Engineer: The target is Glutaredoxin-1: MFVVIFGRPGCPYCVRAVELSEKLTEQRDGFKFKYVDIHAEGISKADLEKTVGKPVETVPQIFVDEVHVGGYTEFEQYVRSNNLLG

The starting nanobody, numbered sequentially, is: AVQLQASGGGFVQPGGSLRLSCAASGFTNRNYVVGWFRQAPGKEREFVSAIIVIVDGTYYADSVKGRFTISRDNSKNTVYLQMNSLRAEDTATYYCAAVFFTGGRASDERNYDYWGQGTQVTVSS

Analyst: All structures and binding effects here are computed predictions, not measurements.

Engineer: Say whether the binder changes p.Gly103Asp and p.Arg105Asn together raise binding.

Analyst: They don't; predicted binding falls, so the starting design remains the reference. In CDR3, Gly103 only skims the target, whereas Asp103 forms a backbone hydrogen bond with target Thr51 and rests against target His68. Binder Thr102 gains hydrogen bonds too, and position 105 stays peripheral. These contacts don't explain the loss, and neither change can be blamed alone.

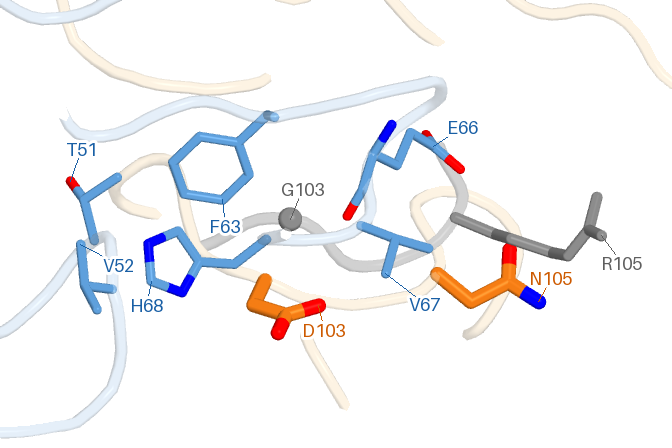
The p.Gly103Asp and p.Arg105Asn changes near target Thr51, Glu66 and His68, with old side chains gray, new ones orange and target residues blue. In every panel, a dashed line is a polar contact in that particular model; some don't hold up in repeat predictions, and the text doesn't count them.

Engineer: Does p.Val55Pro strengthen the binder's hold?

Analyst: No, predicted binding gets far weaker. Val55, in CDR2, lies against target strand residues Phe2, Val4 and Lys34, while the mutant cannot be placed reliably. Proline's restricted backbone may distort the loop.

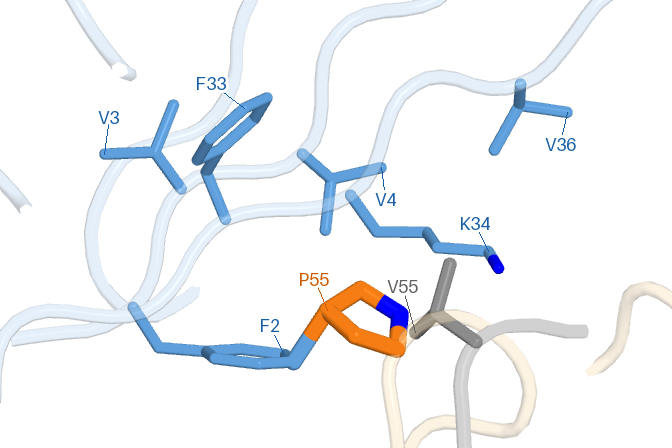
The p.Val55Pro change with target Phe2, Val4 and Lys34.

Engineer: Would p.Val55Tyr be a step backward?

Analyst: Yes, modelled binding worsens. Tyrosine keeps valine's partners, but binder Asn31 loses its packing against target Phe6. The larger ring may nudge the binder out of register.

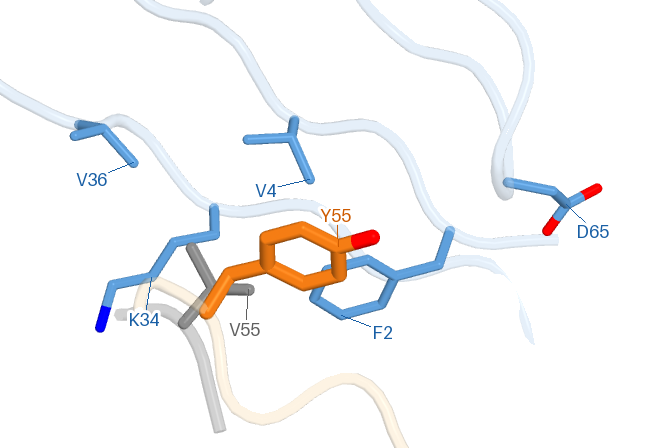
The p.Val55Tyr change with target Phe2, Val4 and Lys34.

Engineer: Would a mutant with p.Val55Tyr and p.Gly103Lys outcompete the reference?

Analyst: No, it is predicted to lose. Lys103 adds a backbone hydrogen bond to target Thr51, but binder Asn31 again leaves target Phe6, and binder Phe100 leaves target Asp47 and Thr51. The added bond apparently cannot offset the lost packing.

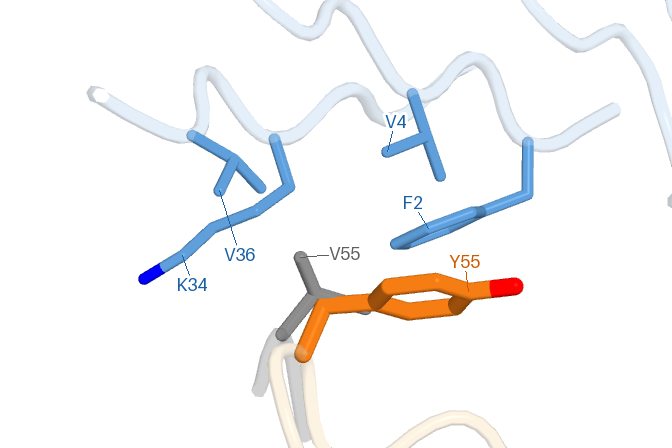
The double mutant's p.Val55Tyr change with target Phe2, Val4 and Lys34.

Engineer: Briefly, what is the expected effect of p.Tyr59Asn?

Analyst: It is expected to diminish binding. Tyr59, in CDR2, leans on the target's loop residue Glu66, which the shorter asparagine scarcely reaches. The ring's surface probably matters.

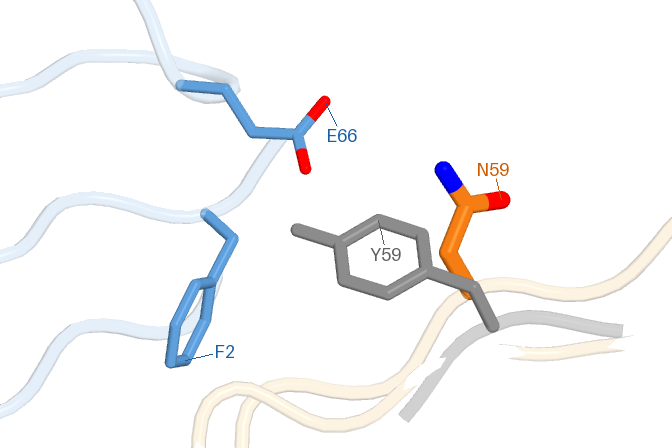
The p.Tyr59Asn change with target Phe2 and Glu66.

Engineer: Were the binder to carry p.Ile54Leu, how would it fare?

Analyst: Likely worse than the reference, by prediction. Both side chains meet target Val36 and Glu41, so the contacts offer no explanation. Isoleucine's branching near the backbone may simply fit better.

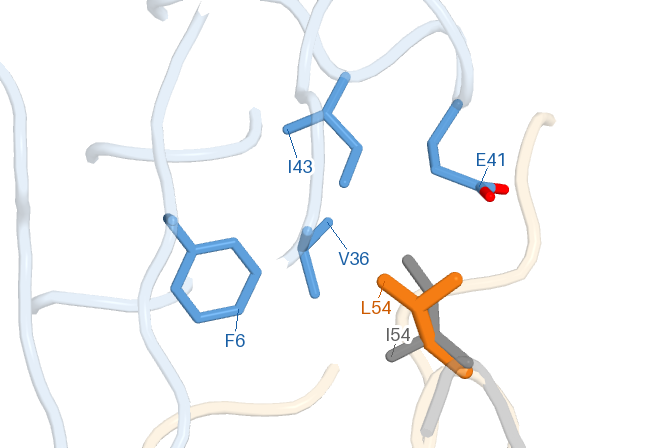
The p.Ile54Leu change with target Val36 and Glu41.

Engineer: Say whether p.Asn31Thr raises binding.

Analyst: It doesn't; computed binding drops sharply. Asn31, in CDR1, nestles against target Phe6 and Ile43 and hydrogen-bonds to target Thr51. The mutant has no dependable binding arrangement, perhaps because the shorter, branched threonine cannot fill both roles.

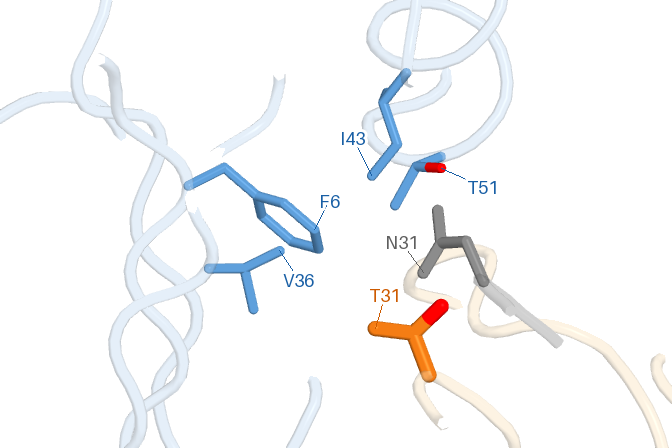
The p.Asn31Thr change with target Phe6, Ile43 and Thr51.

Engineer: Does p.Tyr59Pro strengthen the hold?

Analyst: No, predicted binding gets much weaker. Tyrosine's ring, which met target Glu66, is gone, and the binder's placement becomes uncertain. Asparagine costs less here, suggesting that proline also disrupts the backbone.

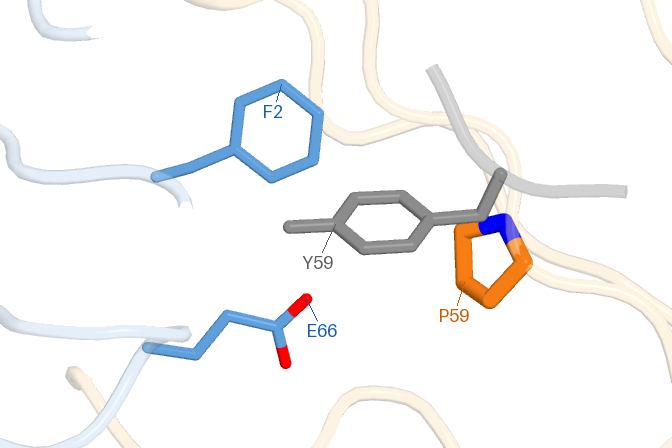
The p.Tyr59Pro change with target Phe2 and Glu66.

Engineer: Would p.Phe101Thr be a step backward?

Analyst: No, the prediction is more like standing still, and the reference keeps Phe101. Threonine retains the packing and backbone hydrogen bond with target Thr51 but gives up target Phe6 and Phe63. Binder Asn31 and Phe100 also shed packing. That tolerance suggests the backbone bond may matter more than the ring.

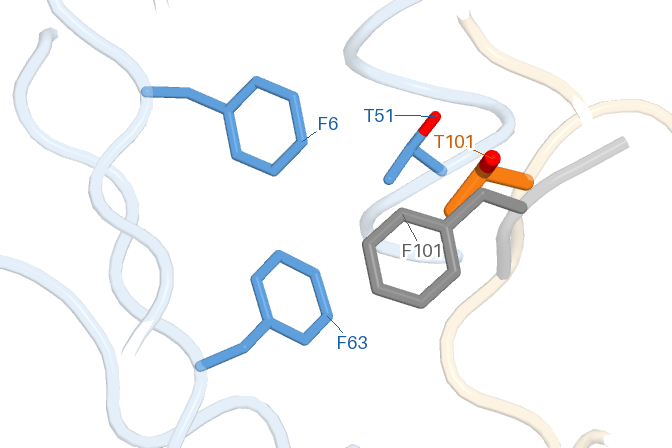
The p.Phe101Thr change with target Phe6, Thr51 and Phe63.

Engineer: Would the p.Asn29Tyr mutant outcompete the reference?

Analyst: No, it is predicted to lose badly. Asn29 hydrogen-bonds to target Asp47 and the backbone of target Gly42; with tyrosine, no convincing complex emerges. A bulky ring probably cannot reproduce the compact amide's bonding geometry.

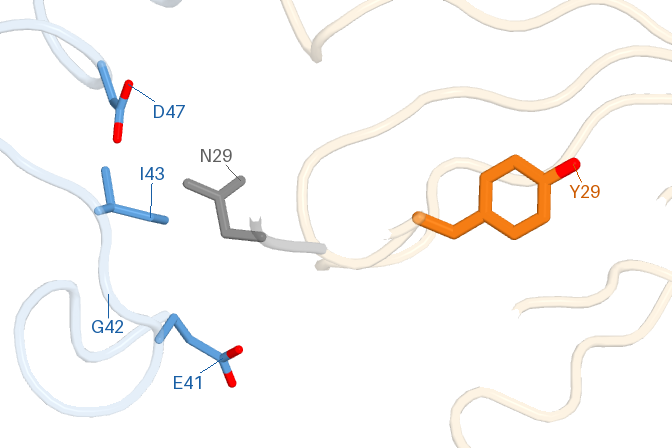
The p.Asn29Tyr mutant laid onto the reference's pose, near target Gly42 and Asp47.

Engineer: In short, what should p.Gly104Val do to binding?

Analyst: It is expected to diminish it. Both residues merely graze target Glu66, leaving the loss unexplained by contacts. CDR3 may need glycine's flexibility here.

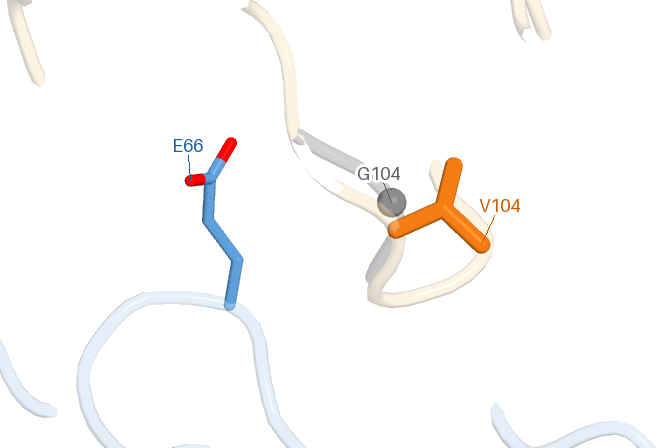
The p.Gly104Val change with target Glu66.

Engineer: Were the binder to carry p.Val55Tyr and p.Gly104Tyr, how would it fare?

Analyst: It is expected to fare worse than the reference. Tyr104 gains no real grip on target Glu66. Tyr55 keeps valine's partners, while binder Asn31 again loses target Phe6. Since p.Val55Tyr is unfavorable alone, Tyr104's share is unclear.

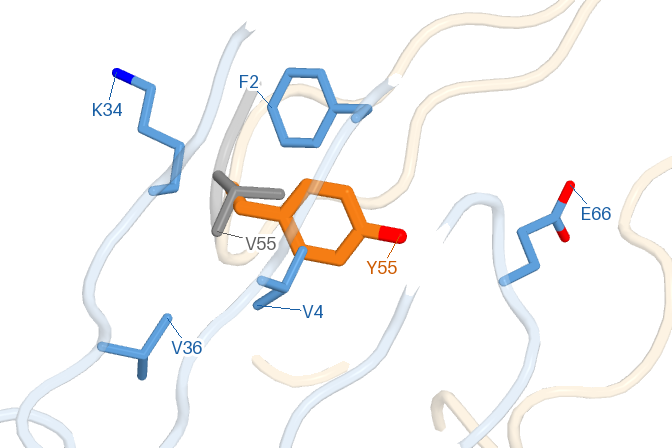
This mutant's p.Val55Tyr change with target Phe2, Val4 and Lys34.

Engineer: Say whether p.Thr102Leu raises binding.

Analyst: It doesn't; it greatly lowers predicted binding. Thr102 brushes target Lys50, Thr51 and Phe63, whereas leucine brushes target Thr51 and Glu66. Binder Phe100 loses target Asp47 and Lys50, and binder Asn31 loses target Phe6. The extra bulk may lever CDR3 away from the target's helix.

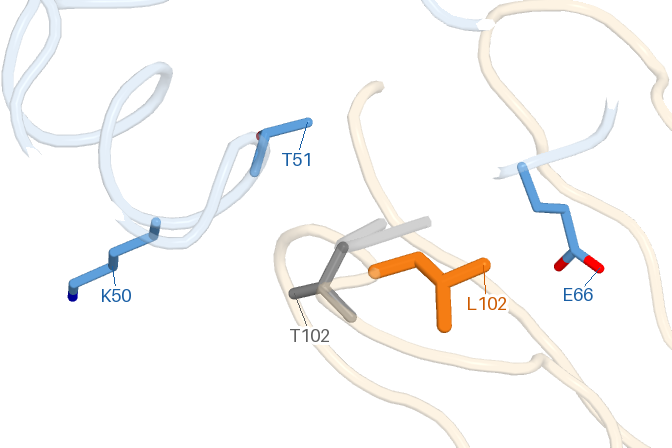
The p.Thr102Leu change with target Lys50, Thr51 and Glu66.

Engineer: Does p.Tyr59Lys strengthen the hold?

Analyst: No, modelled binding weakens, leaving the starting design as the reference. Lysine keeps contact with target Glu66 and even adds a salt bridge. Possibly that pairing cannot repay the cost of dehydrating and ordering a flexible, charged side chain.

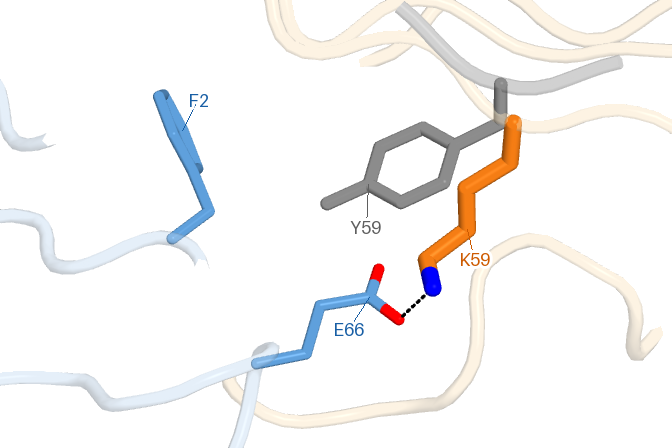
The p.Tyr59Lys change with target Phe2 and Glu66.

Engineer: Would p.Ala106Ser be a step backward?

Analyst: No, it is a predicted step forward and becomes the reference. Serine preserves alanine's backbone hydrogen bond to target Glu66 and adds another through its hydroxyl. The gain probably comes from bonding with little added bulk.

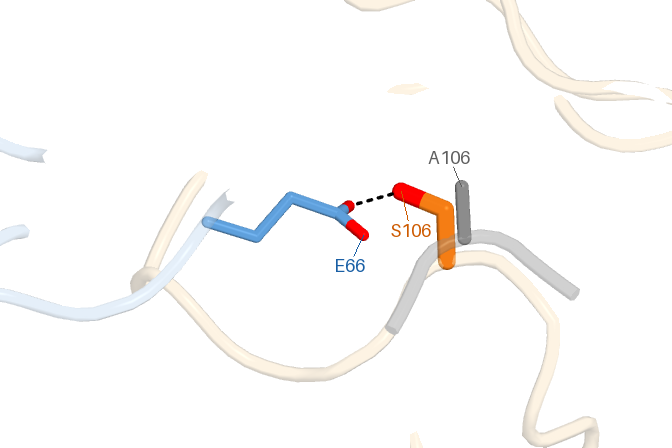
The p.Ala106Ser change with target Glu66.

Engineer: Would a mutant adding p.Gly57Glu and p.Thr102Ser outcompete this reference?

Analyst: Yes, it is predicted to, and both changes carry forward. Gly57 hardly meets target Phe2, whereas Glu57 lies against it and forms a salt bridge with target Lys32. Ser102 settles against target Thr51, which threonine only brushed. Either change, or both, could be responsible.

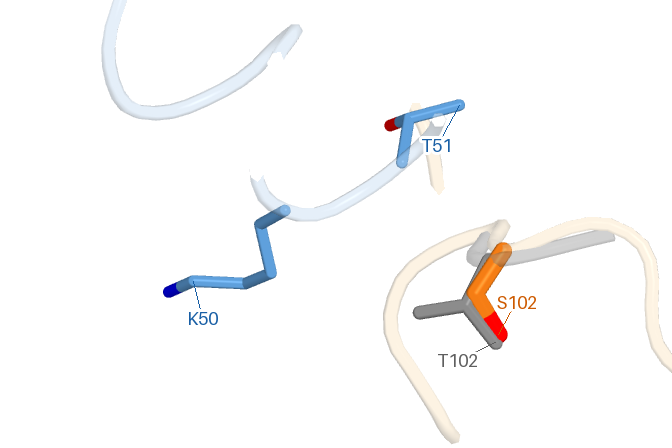
The p.Thr102Ser change with target Lys50 and Thr51.

Engineer: Briefly, what is the expected effect of p.Ile52Tyr?

Analyst: It is expected to enhance binding, and it joins the reference. Isoleucine scarcely reaches target Glu66, while tyrosine both presses against it and hydrogen-bonds to it. Binder Gly104 gains a backbone bond to the same glutamate, and binder Phe101 reaches target Val4, suggesting that CDR3 also seats better.

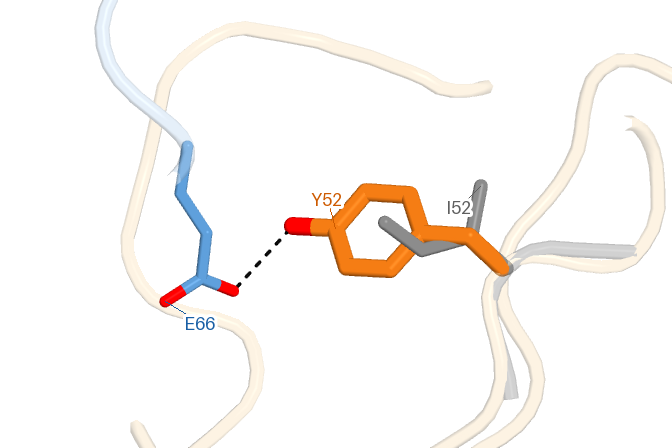
The p.Ile52Tyr change with target Glu66.

Engineer: Were the binder to carry p.Val99Phe, how would it fare?

Analyst: Likely on par with the reference, by prediction, so Val99 stays. Neither residue makes lasting contact with the target, which probably explains the indifference.

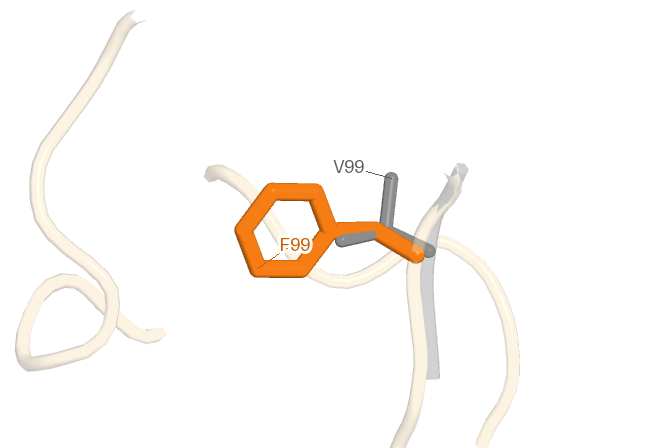
The p.Val99Phe change, with no target residue close enough to draw.

Engineer: Which design is best overall?

Analyst: The one carrying p.Ile52Tyr, p.Gly57Glu, p.Thr102Ser and p.Ala106Ser, with a confidently modelled interface and far better predicted binding than the start: AVQLQASGGGFVQPGGSLRLSCAASGFTNRNYVVGWFRQAPGKEREFVSAIYVIVDETYYADSVKGRFTISRDNSKNTVYLQMNSLRAEDTATYYCAAVFFSGGRSSDERNYDYWGQGTQVTVSS

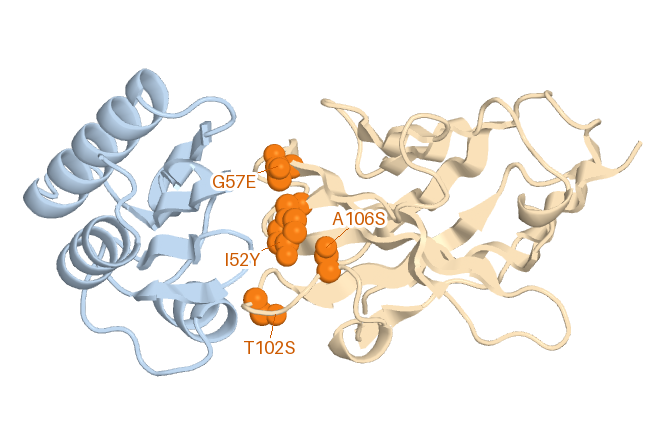
The final complex, target pale blue and binder pale orange, with side chains that differ from the start as orange spheres.

Engineer: What does this target want from a binder?

Analyst: The predictions favor asparagines at binder positions 29 and 31, bonding to target Asp47 and Thr51, beside binder Arg30's salt bridge to target Glu41. Against the target's strands, they favor the branched, hydrophobic binder residues Ile54 and Val55. Around target Glu66, they favor binder tyrosines at 52 and 59, glycine at 104 and serine at 106. Binder Glu57 and the small Ser102 are favored as a pair. Binder positions 101 and 103 hold target Thr51 through their backbones, and the ring at 101 appears dispensable in the starting design.

In the binder, the predictions argue against proline at 55 or 59, threonine at 31, and extra bulk at 29, 55, 102 or 104. They also caution that an added hydrogen bond or salt bridge does not by itself make a better design.